Fitting a nanobody to the helical face of a WXG100 protein

A helical surface that mixes exposed hydrophobic side chains with charged ones poses a double problem: a binder must cover the greasy part without stranding the neighbouring charges away from water. The target here, a Micromonosporaceae member of the WXG100 family (proteins of 100 residues with WXG), presented such a surface. All structures and binding outcomes described here were computed predictions, not measurements.

The target sequence, possibly one domain of the protein: MAGIKFSADALRAYQKVVREQLDLVEDTMIAGVKNNLSVEPAFGKFPEANTALETYKGNFNKVWADLNRLKSALEAIDDACNTTLKNYDETETTNTAKS

The starting nanobody: QVQLQESGGGLVQAGGSLRLSCAVSGSIFNINDMGWYRQAPGKQREFVASISSNGYKRYRDSVKGRFTISRDNAKNTVYLQMNSLKPEDTAVYYCNALVGPESSSGLPAAYWGQGTQVTVSS

This is the structural model for those sequences.
Amino acid sequence: MAGIKFSADALRAYQKVVREQLDLVEDTMIAGVKNNLSVEPAFGKFPEANTALETYKGNFNKVWADLNRLKSALEAIDDACNTTLKNYDETETTNTAKS
Amino acid sequence: QVQLQESGGGLVQAGGSLRLSCAVSGSIFNINDMGWYRQAPGKQREFVASISSNGYKRYRDSVKGRFTISRDNAKNTVYLQMNSLKPEDTAVYYCNALVGPESSSGLPAAYWGQGTQVTVSS
Repeated sequence: MAGIKFSADALRAYQKVVREQLDLVEDTMIAGVKNNLSVEPAFGKFPEANTALETYKGNFNKVWADLNRLKSALEAIDDACNTTLKNYDETETTNTAKS
Repeated sequence: QVQLQESGGGLVQAGGSLRLSCAVSGSIFNINDMGWYRQAPGKQREFVASISSNGYKRYRDSVKGRFTISRDNAKNTVYLQMNSLKPEDTAVYYCNALVGPESSSGLPAAYWGQGTQVTVSS
């Protein structure tokens, strides 16, 4: 295949960035839950406070779902990188043994 | 409500191994992540390892290659296999579960165990 050539070093560098993004997403989710973002804000006892609380919960849970989707996508990319690098290493080992 | 119970800590010589266990009980619907944190006296609690619901594993750089996190879904138990232990691994180890909301009326939450002491002597 002319044009684009596989580079294990470039793929490892890309994988490092993916793993850094995974760490960031995970740390953001943990910090959001552990540092009070999942704690119900004190809106008071009046009826309009109940509406504000439900809106807050809805928005929080939308962001939570989006972060989980991003995390899952990054995990899948990292798994694909691992598989590709494993296959490359096995190919290079076989070629070296034949020389 | 989720409850976490750690076990498996103890005293071990440098170079030794321990396996920590964290049994999960209660309403275990929608667990996102489970993991291990540790805290040495006078220091902040620090991340050690986590495993996602998809089985993806993360490790603190200083334990990578020495520690292995795993999960037994049938037993609702998470394990931390700690090999090649060093004195700097001495800490109280806490199990953690990150749980998403059960409904649109709920919020995600984090649950913690009571901790298990790991002491590594030289």

Residues are numbered sequentially along each chain, not by an antibody scheme. In the starting model, the binder's CDR3 loop lay against target V33, F60 and W64, CDR1 met target N68 and K71, and CDR2 reached an acidic area around target D23 and E75. Each step altered the best design so far.

Step 1. R58Q replaced a CDR2 arginine that rested against target D23 and E26 and formed a salt bridge with D23. The variant's predicted engagement with the target faded. It could not be placed with confidence, but glutamine is shorter and neutral, so losing a positive charge beside two carboxylates was the likely cost.

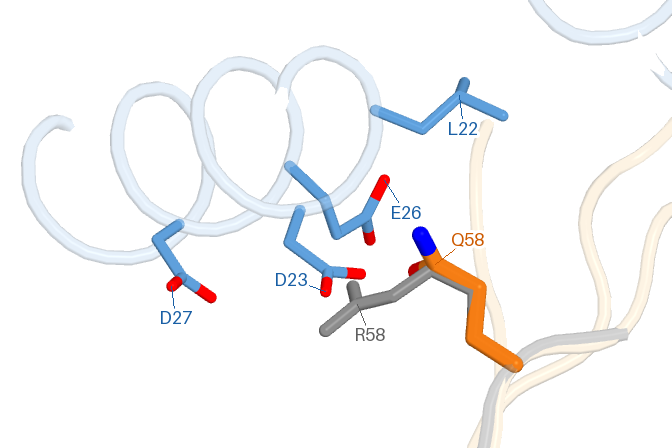
R58Q laid onto the earlier pose near target L22, D23, E26 and D27, with the old side chain gray, the new one orange and target residues blue. Throughout, dashed lines are the polar contacts of just the one model drawn; the description keeps to bonds found in a majority of the models.

Step 2. A110P changed a CDR3 alanine that only grazed target V33. Against the starting design, the variant lost on predicted affinity. No reliable pose emerged. With so little contact to lose, the trouble may have been in the backbone, where proline removes an amide hydrogen and restricts rotation.

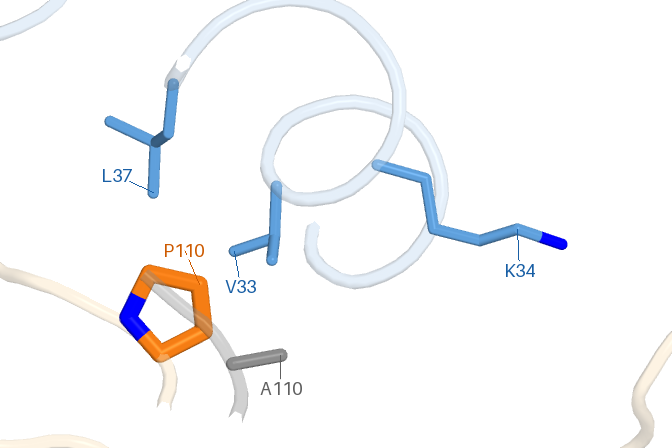
A110P beside target V33, K34 and L37.

Step 3. G100P replaced a CDR3 glycine in marginal contact with target W64. The substitution yielded what was predicted to be a looser binder, with no settled position on the target. Glycine permits backbone angles that proline cannot adopt, so the loop may have been forced out of shape.

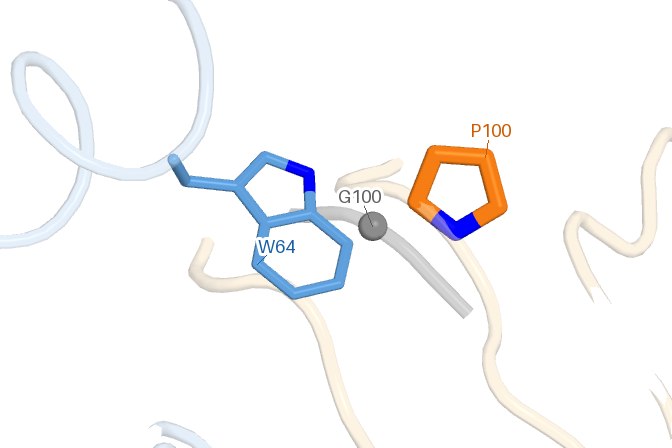
G100P beside target W64.

Step 4. P101D put aspartate in place of a CDR3 proline lying against target N61. Under this substitution, modelled binding was worse, and the arrangement of the complex became uncertain. Either losing the ring's packing and stiffness or bringing a charge to the interface could have been responsible.

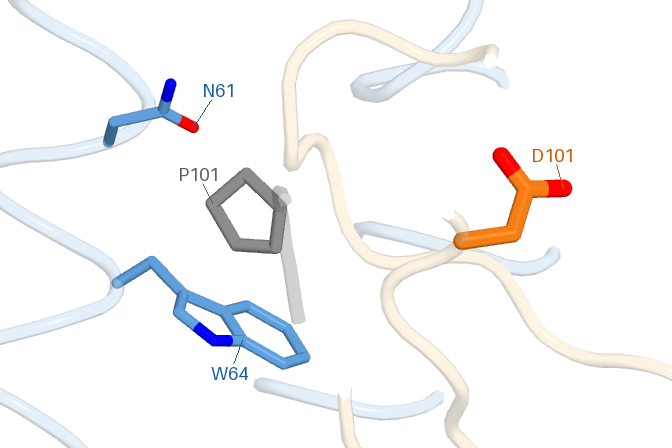
P101D superimposed on the earlier pose, with target N61 and W64.

Step 5. P108L altered the CDR3 proline nestled among target V33, F60 and W64. With leucine there, binding was expected to be poorer, and no convincing complex was found. Hydrophobicity alone was apparently insufficient: this patch may suit a compact ring that also fixes the turn of the loop.

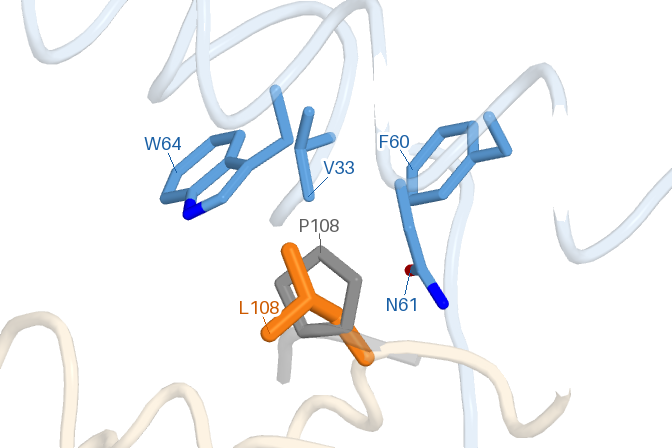
P108L with target V33, F60, N61 and W64.

Step 6. N32Y/L107H changed two loops at once. In CDR1, N32 touched target W64 and hydrogen-bonded to N68; in CDR3, L107 leaned on target K57 and F60. Predicted engagement weakened, and the new contacts could not be assigned. A small polar residue had become bulky and an aliphatic one more polar, and either could have done the harm.

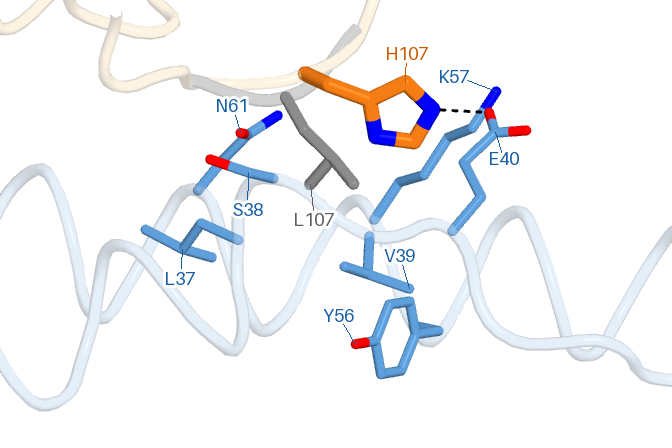
L107H, one of the paired substitutions, near target L37, E40, Y56, K57 and N61.

Step 7. L107P changed only the leucine that lay against target K57 and F60. The variant lost to the starting design on computed affinity and had no dependable pose. Leucine can reach both an aromatic ring and the aliphatic stem of a lysine; proline probably fell short of them or distorted the loop.

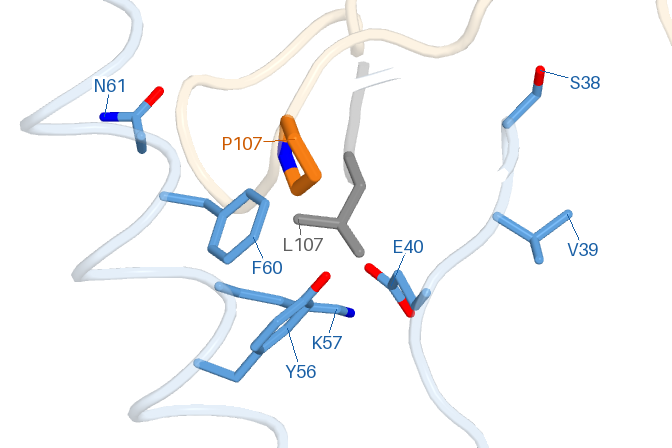
L107P near target E40, Y56, K57, F60 and N61.

Step 8. A109H enlarged a CDR3 alanine that just brushed target V33. It yielded a binder predicted to be about equivalent to the starting design, and was not kept. Histidine made hardly any contact with V33 either. Elsewhere, the backbone of binder S104 gained a hydrogen bond to target N61, and binder L107 reached target Y56, without evident benefit.

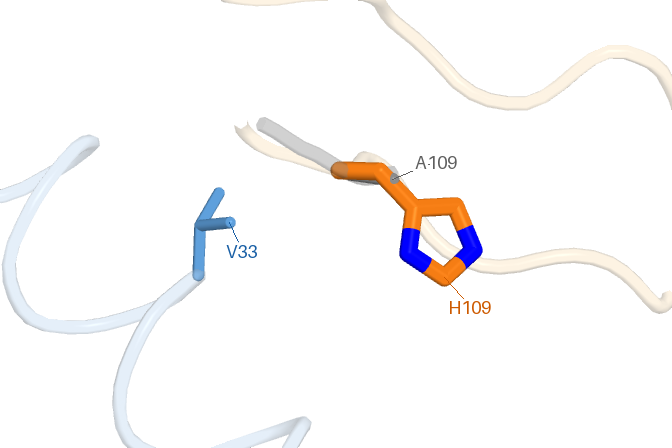
A109H beside target V33.

Step 9. L107Q/P108L replaced the adjacent CDR3 residues that together covered target V33, K57, F60 and W64. Under this pair, predicted binding was far worse, with no trustworthy placement. The drop exceeded that for P108L alone, suggesting that a polar amide at 107 added to the damage, although L107Q was not tried separately.

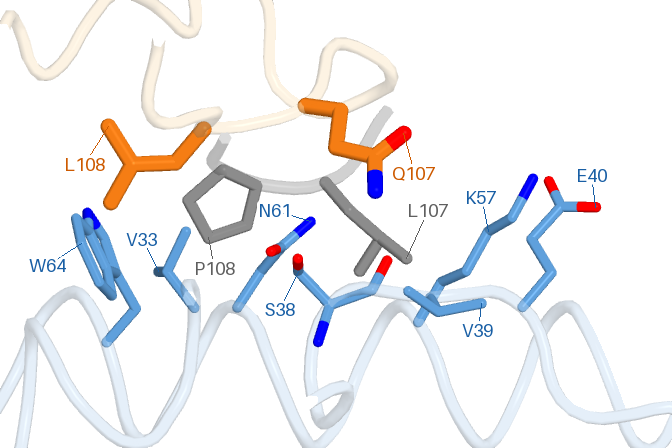
L107Q/P108L laid onto the earlier pose, near target V33, E40, K57, N61 and W64.

Step 10. G100D/S105Q changed the CDR3 glycine at the edge of target W64 and a serine whose backbone hydrogen-bonded to target K57. With both made, binding was expected to be better, and this became the best design so far. D100 hydrogen-bonded to target W64 and N68, while Q105 kept the backbone bond. Binder Y56 gained contact with target D79, but binder S52 and N54 lost their bonds to target E75, and binder L98 left target V33. A carboxylate suits the indole and amide donors of W64 and N68, which makes D100 a plausible explanation, but neither substitution was isolated.

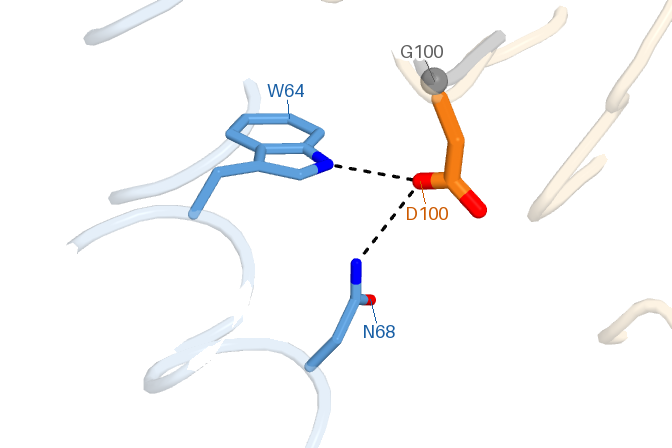
G100D, one of the paired substitutions, with target W64 and N68.

Step 11. Y56N removed a CDR2 tyrosine that lay across target L22, E75, D78 and D79 and hydrogen-bonded to D78. Predicted engagement remained about steady, and the tyrosine was retained. The asparagine found no lasting target contact, and the nanobody adopted a different pose. The tie may therefore have reflected an alternative way of docking, and said little about the ring's value in the original one.

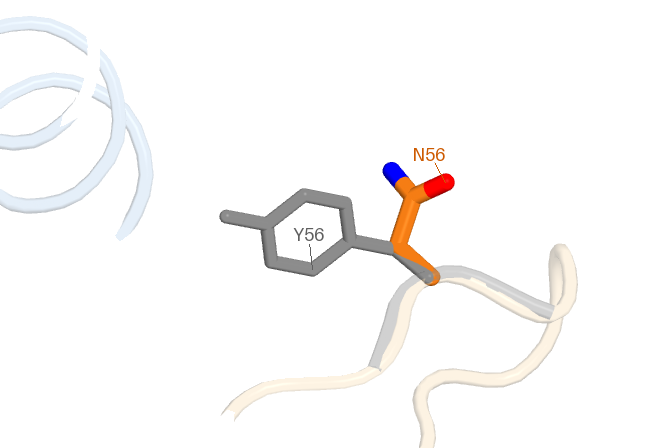
Y56N with the old binder laid onto the new pose, where no target residue is near enough to be drawn.

Step 12. P108Y put an aromatic side chain where the binder's proline met target V33, F60 and W64. Against the best design so far, the variant lost heavily on predicted affinity and could not be docked reliably. Leucine and tyrosine had now both fared badly here, consistent with limited room, a need for proline's backbone constraint, or both.

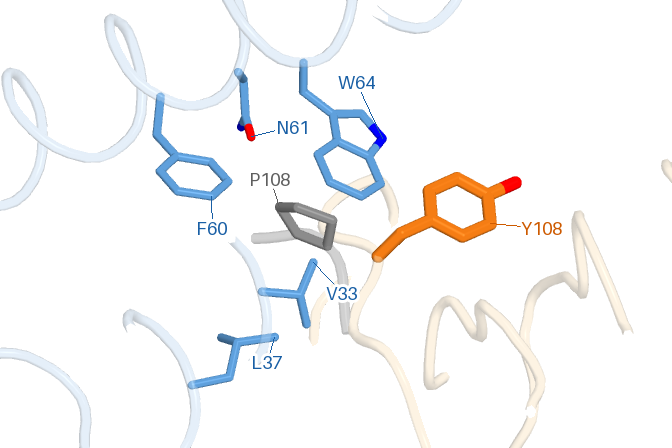
P108Y superimposed on the earlier pose, with target V33, L37, F60, N61 and W64.

Step 13. N32D/Y56H altered the CDR1 asparagine, by now hydrogen-bonded to target N68 and K71, and the CDR2 tyrosine spanning target L22, E75, D78 and D79. The pair yielded a far looser binder in the prediction, with its position unresolved. Aspartate removed a hydrogen-bond donor and added charge next to binder D33, while histidine offered a smaller ring without the hydroxyl. Their effects could not be separated.

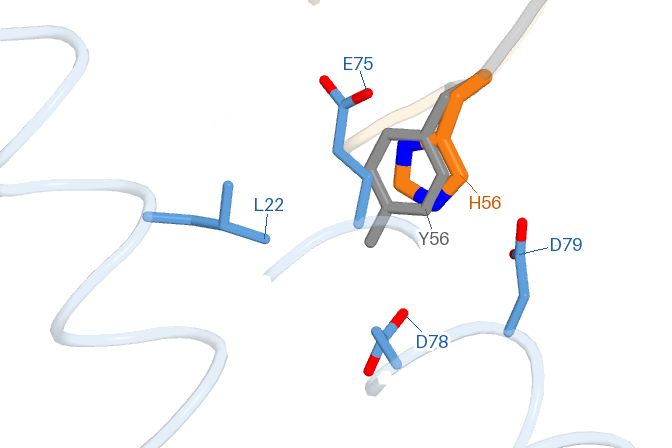
Y56H, one of the paired substitutions, laid onto the earlier pose with target L22, E75, D78 and D79.

Step 14. L98D replaced a CDR3 leucine in contact with target M29 and W64. Under this substitution, computed binding was worse. D98 still touched W64 but not M29, and the pose shifted. Binder F47 met target E26, binder R60 formed a salt bridge with target D27, and binder D33 moved away from the like charge of target E26. However, binder N32 lost its bond to target N68, and binder Y56 its packing on target D78. Those losses, and a carboxylate in nonpolar surroundings, probably outweighed the gains.

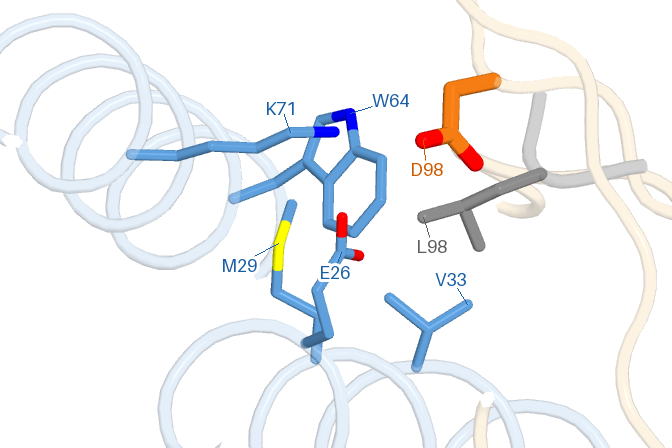
L98D with target E26, M29, V33, W64 and K71.

Step 15. A110I enlarged the CDR3 alanine that now sat against target V33. With isoleucine there, binding was expected to be better, and the substitution was carried forward. I110 kept V33 and also reached target I30. The branched side chain probably buried more of the helix's hydrophobic surface, without the backbone restriction that proline had brought to this position.

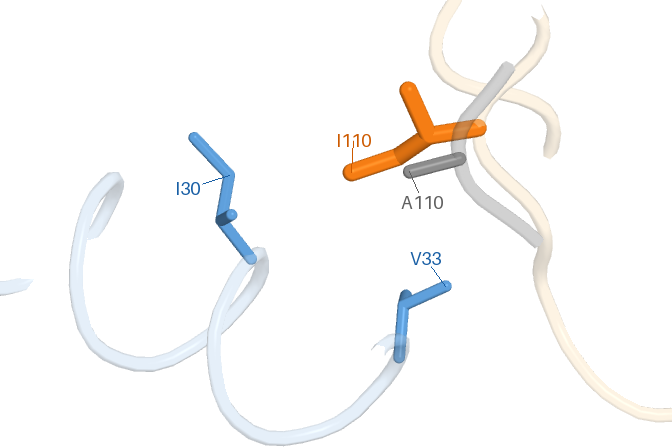
A110I with target I30 and V33.

Step 16. G106T added a side chain to a CDR3 glycine whose backbone hydrogen-bonded to target N61. Predicted engagement strengthened, making this the best design so far. Threonine kept that bond, and the new contacts appeared around it: binder P101 against target W64, the backbone of binder S103 bonded to target N61, and binder Q105 against target E54. The benefit was probably indirect, with a beta-branched residue steadying the loop in a shape that fitted the helix.

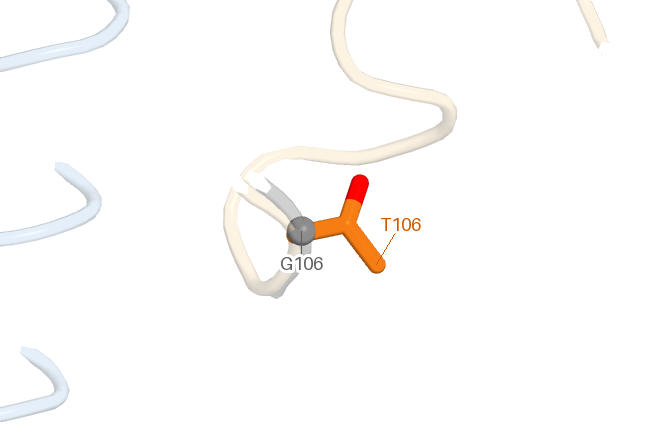
G106T, with no target residue near enough to be drawn.

Step 17. Y56N was made again, now in a binder carrying A110I and G106T, where the tyrosine covered target L22, E75 and D78 and hydrogen-bonded to D78. Against the best design so far, the variant lost by a wide margin on modelled affinity. This time no credible pose appeared. In neither background did asparagine clearly preserve the docking, so the ring probably helped anchor it. Why only the earlier binder found an alternative was not evident from the contacts.

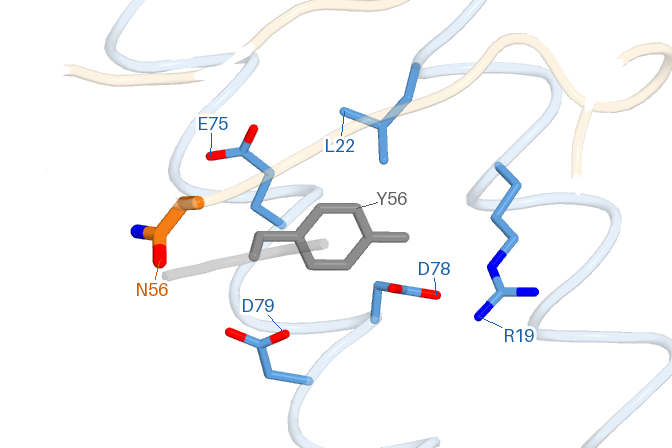
Y56N with target R19, L22, E75, D78 and D79.

Step 18. R58L exchanged the CDR2 arginine, still paired with target D23, for a nonpolar residue. It yielded what was predicted to be a much looser binder, without a well-defined complex. Glutamine and leucine differ in polarity but both lack arginine's charge and reach, pointing to the salt bridge as the likely requirement.

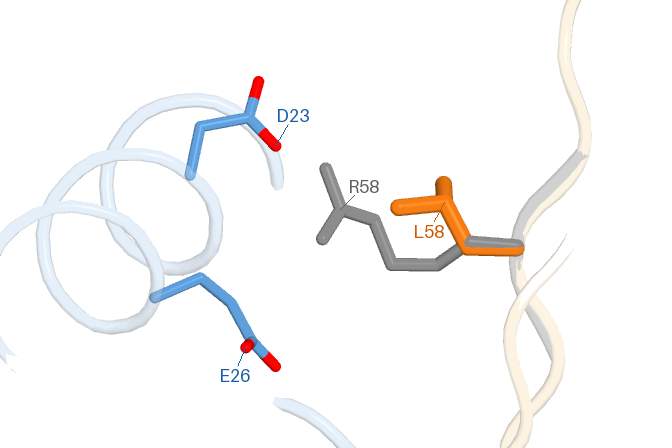
R58L laid onto the earlier pose beside target D23 and E26.

The best design overall came from step 16 and carried G100D/S105Q/G106T/A110I, all in CDR3. It was predicted to bind far better than the starting nanobody, although its interface was modelled with only moderate confidence.

Its sequence: QVQLQESGGGLVQAGGSLRLSCAVSGSIFNINDMGWYRQAPGKQREFVASISSNGYKRYRDSVKGRFTISRDNAKNTVYLQMNSLKPEDTAVYYCNALVDPESSQTLPAIYWGQGTQVTVSS

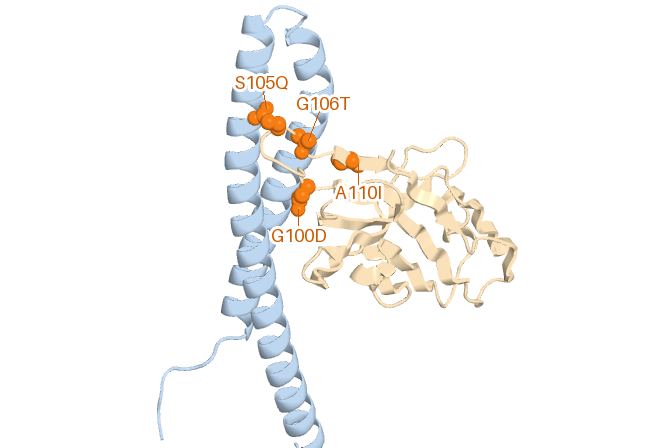
The whole final complex, with the target pale blue, the binder pale orange and the side chains that differ from the start as orange spheres.

For this target, the predictions favored a closely fitted nonpolar CDR3 surface: binder P108 on target V33, F60 and W64, L107 on target K57 and F60, L98 on target W64, and a larger aliphatic residue, I110, across target I30 and V33. They also favored a loop whose backbone could bond to target K57 and N61, apparently helped by binder P101 and T106. Binder D100, which accepted a hydrogen bond from target W64, and Q105 were supported only as a pair. In CDR2, the preference was for a long positive side chain at 58 facing target D23 and, in this pose, a tyrosine at 56 across target L22, E75 and D78. In the binder, the predictions argued against neutral residues at 58, bulkier ones at 108, aspartate at 98 or 101, new prolines at 100, 107 or 110 and, less certainly, polar side chains at 107.